# Changing a Nanobody Against a Bacterial DUF4174 Protein

The target is a bacterial DUF4174 domain-containing protein.

Target sequence: MLFKTILVLMVNLISMENINHINDLKWNYRVLVVKNNEEIDLSNKINLFKKEFDERDFIIIYTDGQSSFLNNRTMSNYFTKSVLKKIKNFESSNYLFLIGKDGDLKNSYSSEIQIERIFSDVDKMPMRKFEVLKRIKKKS

Starting nanobody, numbered sequentially rather than by an antibody scheme: EVQLVESGGGLVQAGESLRLSCAASGSGLNIVLMGWYRQPPGKQREGVAAINEYDEKTYAESVKGRFAISKANAKNTVYLQMNSLRPEDTAVYYCKVFSNYRFYWGQGTQVTVSS

The predicted pose of the binder on its target:
């Protein structure tokens, strides 16, 4: 239905403008927070798996410890602080942080992680199993 | 693909000023953040200043009040005005850009501040 597609696009645009805290993403999205420094560029690695992330309702947030970025836009200082608080320890040796739809930090990973491990971790979650069953029921 | 060209580094005496520039070029640029990092001798890289698509600016505490970041409209160029330079500002300065869901870094320009 064309109206349904238009509504989803409008809600997404409004949602991005109205996102002020990482908890605003709860129950709609899983979140992967990606640390950046000058010598470790994970953006290309993550972008190769855009389809797989989208299928699992991921939002990818990049941060350098001062700013954060979502959907190729700079987020507010308040949002950035909420992200940094959620991952607790920006100084850690881990570079990727998995936050479930319930808003809880589920796992963190080094920069050498195979991205497929993140999908494996998500696919073990009860909410993900429910989502997959719901999708199969709709198609049958 | 984004290419970054840095310029403006050099040797100066303490208390003097320098202006760095970094021009971004490439197809399909949608620049979100432009900024500067530096690597002092024997130390890790550190953030210096950044400016986003809303012209909001951030600075490291060590440079607040001395350095000013700005950008040129429509030229995809970021500037760092460095005033009241100190020997501890000696570093390789790197341009950094976030564009189209990716980070890009320049090759760096040397700034040396003698006492």
């Amino acid at each position: 239905m064309l109206f349904k597609t238009i509504l989803v696009l409008m809600v997404n645009l409004i949602s991005m403008e109205n996102i002020n805290h990482i908890n605003d993403l709860k129950w709609n999205y899983r979140v992967l927070v990606v640390k950046n420094n000058e010598e470790i560029d994970l953006s290309n690695k993550i972008n190769l798996f855009k389809k797989e992330f989208d299928e699992r309702d991921f939002i990818i947030i990049y941060t350098d410890g001062q700013s954060s970025f979502l959907n190729n836009r700079t987020m507010s200082n308040y949002f950035t602080k909420s992200v940094l608080k959620k991952i607790k320890n920006f100084e850690s040796s881990n570079y990727l942080f998995l936050i479930g739809k319930d808003g809880d930090l589920k796992n963190s990973y080094s920069s050498e992680i195979q991205i497929e491990r993140i999908f494996s971790d998500v696919d073990k979650m009860p909410m993900r199993k429910f989502e997959v069953l719901k999708r199969i029921k709709k198609k049958s | 693909e984004v290419q970054l060209v840095e310029s403006g580094g050099g040797l100066v005496q303490a208390g003097e000023s320098l202006r760095l520039s970094c021009a971004a070029s490439g197809s399909g640029l949608n620049i979100v953040l432009m900024g500067w990092y530096r690597q002092p001798p024997g130390k890790q890289r550190e953030g210096v200043a950044a400016i986003n698509e809303y012209d909001e600016k951030t600075y490291a505490e060590s440079v607040k009040g001395r350095f000013a970041i700005s950008k040129a409209n429509a030229k995809n160029t970021v500037y760092l005005q460095m005033n009241s330079l100190r020997p501890e500002d000696t570093a390789v300065y790197y341009c950094k850009v976030f564009s189209n869901y990716r980070f890009y870094w320049g090759q760096g320009t040397q700034v040396t501040v003698s006492s």

All structures and shifts in binding described here are computed predictions, not measurements.

## Step 1: N30→H + Y101→E

For this variant, the predicted strength of binding grows, and it becomes the template, the design that receives the next change. In CDR1, N30's backbone hydrogen bond to target N72 disappears. In CDR3, Y101 lay against target N71 and N72, whereas E101 rests on target Y62 and hydrogen-bonds through its backbone to target N37.

Binder R102 settles against target E38, E39 and I40, while framework R45 leaves target E38. The loop seems to find a better seat, though this step cannot credit either change alone.

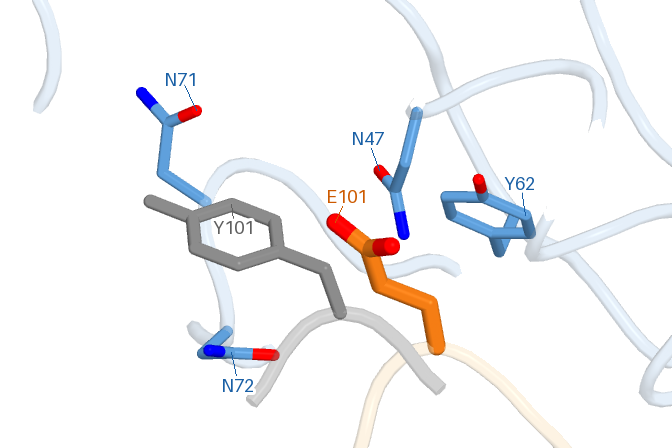
Y101→E near target N47, Y62, N71 and N72, with the old side chain gray, the new one orange and target residues blue. Only one of the repeated predictions is pictured each time, with dashes for its possible hydrogen bonds; the description keeps to bonds found in a majority of the models.

## Step 2: E53→Q + F103→I

If these changes go ahead, the template is expected to remain by far the better binder. In the template, CDR2's E53 hydrogen-bonds to target T74, and CDR3's F103 nestles among target N36, T63, D64 and F69. The variant cannot be placed reliably on the target. The lost charge, the lost ring or both could be responsible.

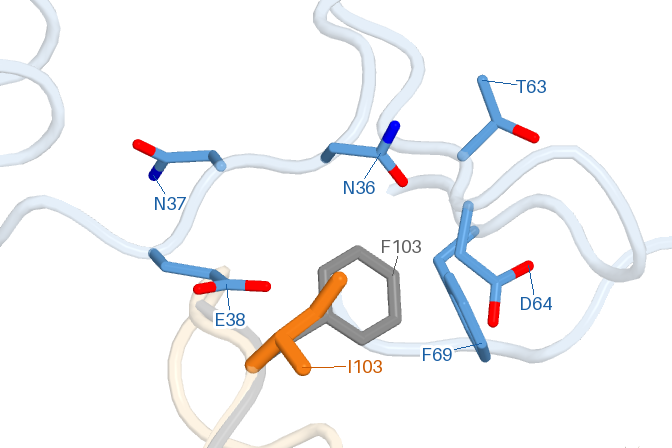
F103→I laid onto the template's pose, near target N36, T63, D64 and F69.

## Step 3: R102→F + F103→N

This pair is predicted to be highly unfavorable for binding. It removes a positive charge beside target E38 and E39, and replaces the ring against target F69 with a small amide. No dependable binding arrangement emerges, so a ring at binder position 102 apparently cannot make up for these losses.

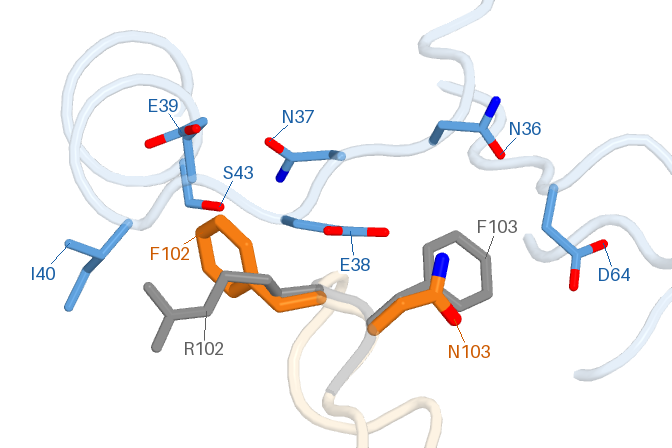
R102→F + F103→N laid onto the template's pose, near target N36, E38, E39 and D64.

## Step 4: E53→W + Y54→V

With these CDR2 changes, modelled binding strength shrinks sharply. Binder E53 hydrogen-bonds to target T74, including its backbone, while binder Y54 only grazes target R73 and T74. Trading a hydrogen-bond acceptor for bulky tryptophan is a plausible cause, but the variant's placement is uncertain and valine may contribute.

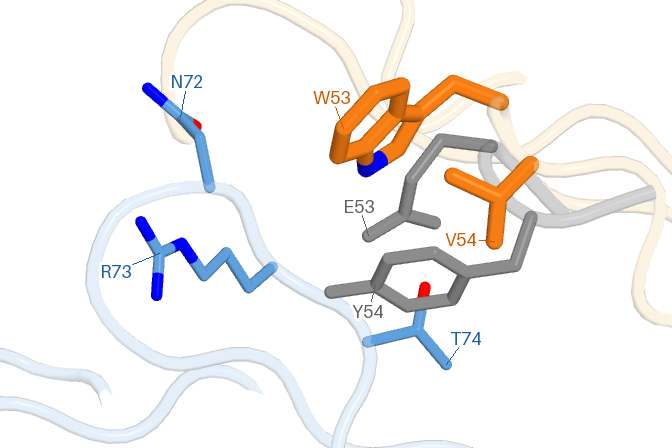
E53→W + Y54→V beside target N72, R73 and T74.

## Step 5: V32→L

If V32→L goes ahead, the template is predicted to be outperformed, so the change is kept. This CDR1 residue touches target F69, N72 and R73 both before and after, while binder N52 loses contact with target T74. No new partner explains the gain; leucine's extra carbon may simply fill the same patch more snugly.

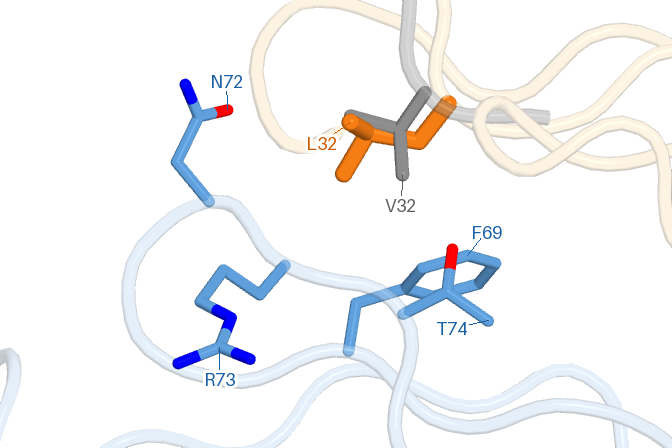
V32→L beside target F69, N72, R73 and T74.

## Step 6: E101→Y

Restoring tyrosine is computed to be very unfavorable for binding. The template's E101 lies on target Y62 and hydrogen-bonds to target N47 and, through its backbone, N37. The variant finds no convincing fit. With binder H30 and L32 in place, a large ring here may disturb how CDR3 sits.

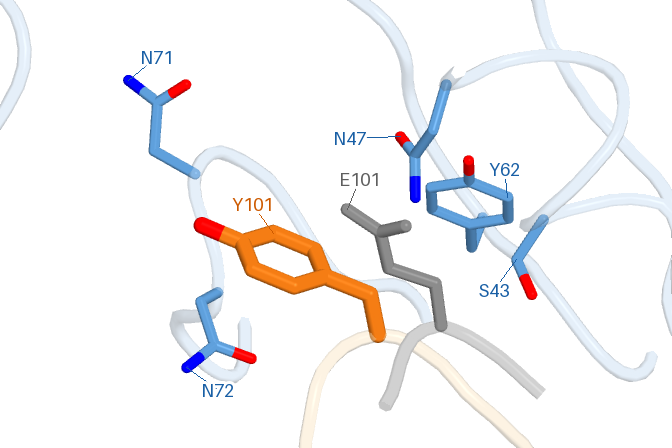
E101→Y near target S43, N47, Y62 and N72.

## Step 7: R102→Y

For the R102→Y variant, predicted binding strength drops steeply. Arginine runs along target N37 through I40 and hydrogen-bonds to the backbone of target E38. With tyrosine, the complex becomes uncertain. Because this change comes alone, it points to arginine itself, whose flexible, positive side chain probably suits that acidic stretch.

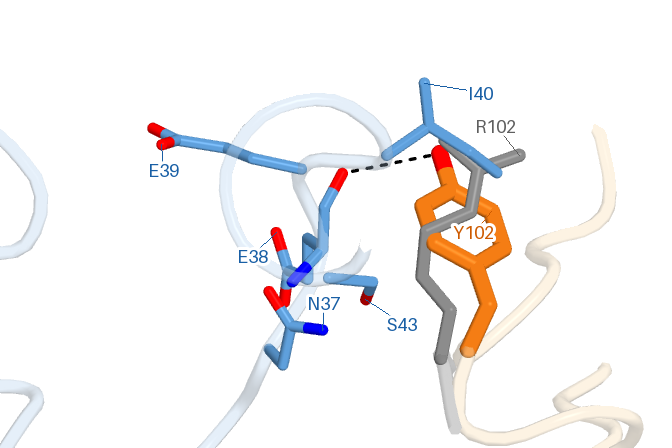
R102→Y beside target N37, E38, E39 and I40.

## Step 8: L32→A + F98→P

Should this pair go ahead, the template is expected to bind much better than the variant. Binder L32 and CDR3's F98 both lean on target F69, and F98 also meets target Y62. Both replacements remove hydrophobic surface, and proline also restricts the backbone. Either effect could explain why no trustworthy complex results.

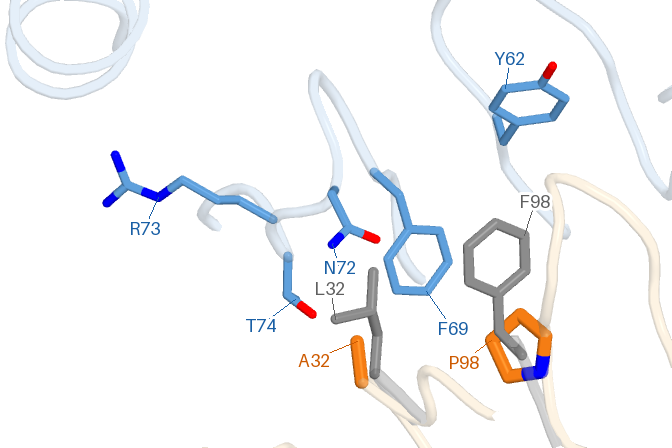
L32→A + F98→P laid onto the template's pose, near target Y62, F69, N72 and R73.

## Step 9: R102→A

R102→A is strongly unfavorable for modelled binding. Alanine gives up arginine's contacts along target N37 through I40 and merely brushes target S43. Binder H30, which reaches target N72 in the current template, loses that contact too. Since a small replacement also fares badly, tyrosine's bulk is unlikely to be the whole problem in step 7.

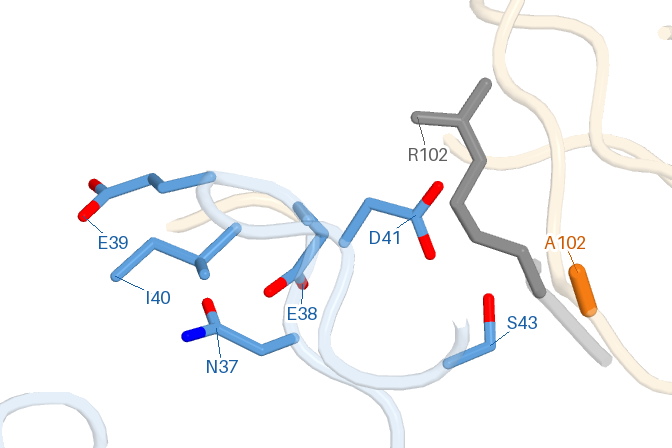
R102→A near target E38, E39, I40 and S43.

## Step 10: L32→V + F98→Y

For this variant, computed binding strength falls a long way. Valine undoes the gain of step 5, and tyrosine adds a hydroxyl to the ring against target Y62 and F69. Burying that polar group could be costly, but without a reliable structure or a separate test of F98→Y, this remains a guess.

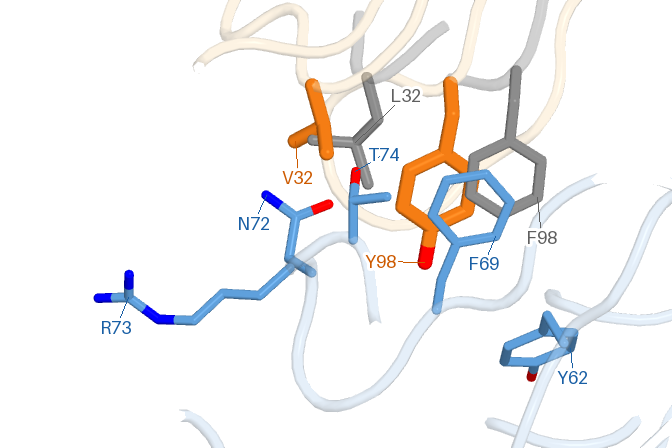
L32→V + F98→Y near target Y62, F69, N72 and R73.

## Step 11: L32→N + R102→Y

If both changes are made, the template stays far ahead in predicted binding. Asparagine puts a polar group where leucine meets target F69, tyrosine removes the charge beside target E38 and E39, and the nanobody has no clear placement. R102→Y is already damaging alone, so this says little about asparagine.

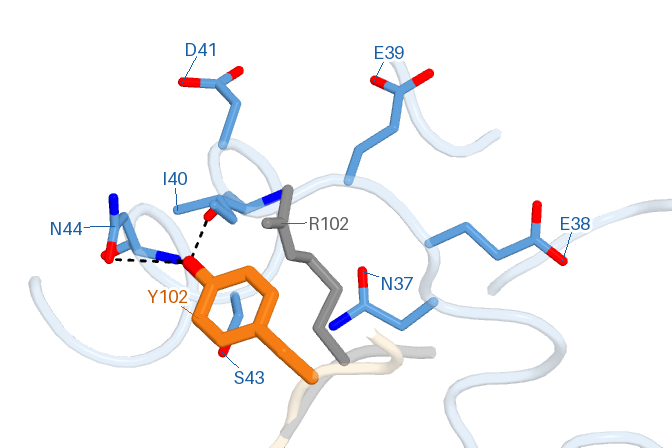
R102→Y near target E38, E39, I40 and N44.

## Step 12: L32→T + Y54→S

The combination is predicted to be very unfavorable for binding. Threonine keeps leucine's partners, target F69, N72 and R73, and adds a hydrogen bond to the backbone of N72. Serine loses tyrosine's light touch on target R73 and T74. Elsewhere, binder H30 loses its hydrogen bond to target N72, and framework W105 leaves target E38. A new hydrogen bond does not guarantee a better interface overall.

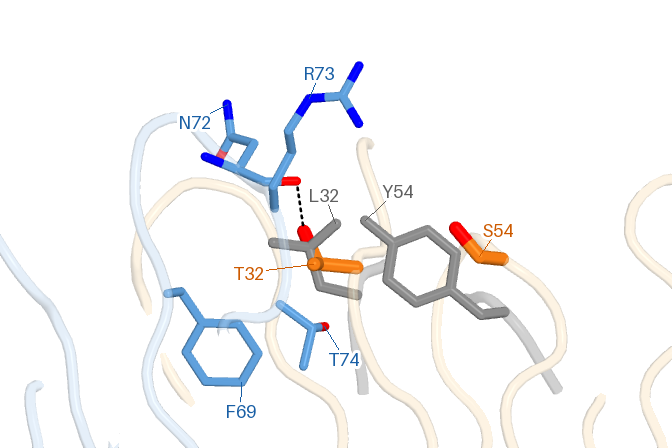
L32→T + Y54→S beside target F69, N72, R73 and T74.

## Step 13: Y54→F + F103→L

Here the expected strength of binding shrinks, though less severely. Binder F54 skims the target much as tyrosine did. Binder L103 keeps the backbone-to-backbone hydrogen bond with target N37 and picks up target E38, but no longer reaches target T63 or F69. Binder H30's bond to target N72 and binder K96's packing against target D64 also go. The contacts suggest that losing the ring at 103 matters more, although neither change is isolated.

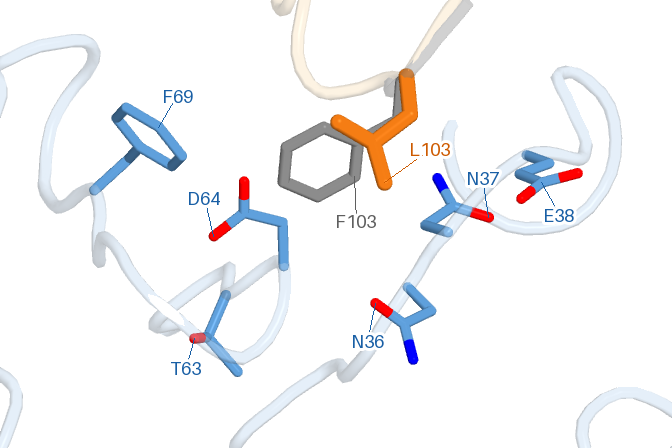
F103→L among target N36, N37, E38, T63, D64 and F69.

## Step 14: N52→T + R102→Y

With this pair, the template is again predicted to be much the better binder. CDR2's N52 hardly reaches target T74, whereas binder R102 lies closely along target N37 through I40. The variant's position is unresolved, and threonine evidently does not rescue the loss of arginine.

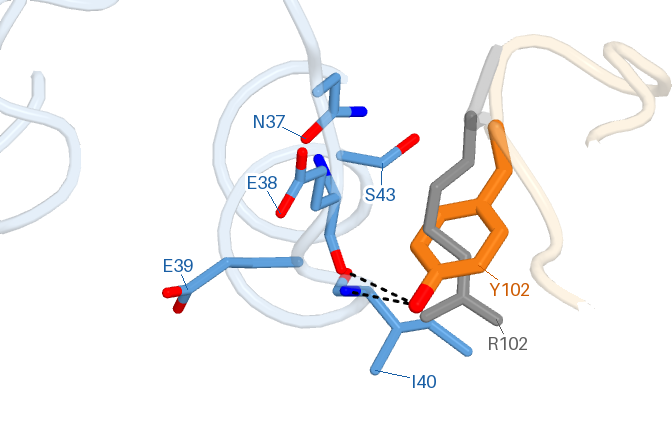
R102→Y near target N37, E38, E39 and I40.

## Step 15: L33→Q + E101→N

These changes are favorable for predicted binding, and both are kept. In CDR1, Q33 preserves leucine's contact with target F69 and adds a hydrogen bond to target S67. Binder N101 loses the bond to target N47 but retains the contact with target Y62 and its backbone bond to target N37. Binder N52 returns to target T74.

Glutamine's ability to both pack and hydrogen-bond may help, as may removing a negative charge near an acidic loop. Their shares cannot be separated.

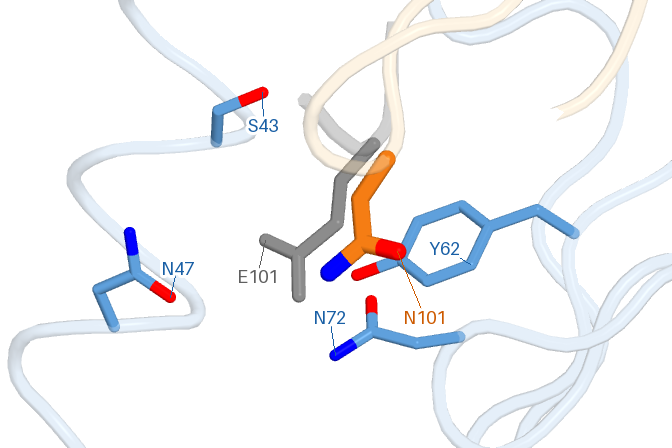
E101→N near target S43, N47, Y62 and N72.

## The resulting design: N30→H + V32→L + L33→Q + Y101→N

The design from step 15 is the best overall, with a confidently modelled interface and far better predicted binding than the starting nanobody.

Final sequence: EVQLVESGGGLVQAGESLRLSCAASGSGLHILQMGWYRQPPGKQREGVAAINEYDEKTYAESVKGRFAISKANAKNTVYLQMNSLRPEDTAVYYCKVFSNNRFYWGQGTQVTVSS

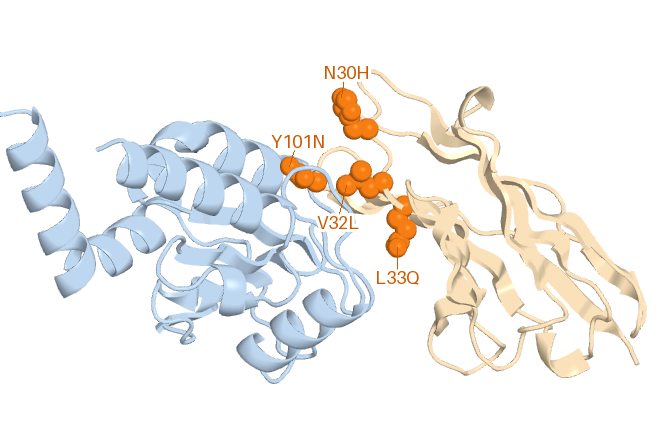
The whole final complex, with the target pale blue, the binder pale orange and the changed side chains H30, L32, Q33 and N101 as orange spheres.

## What this target wants from a binder

The predictions favor an interface carried largely by CDR3. Arginine at 102 follows target E38, E39 and I40, phenylalanines at 98 and 103 meet target F69, and K96 forms a salt bridge with target D64. Position 101 does well with asparagine or glutamate, resting on target Y62 with its backbone bonded to target N37.

In CDR1, they favor leucine over valine at 32, and accommodate glutamine at 33, where it reaches target S67. CDR2's E53 hydrogen-bonds to target T74, and framework W105 to target E38.

The clearest things to avoid are tyrosine or alanine at 102 and a return to tyrosine at 101. Replacing E53, F98 or F103, or putting a small or polar residue at 32, also looks unfavorable, although that evidence comes only from paired changes.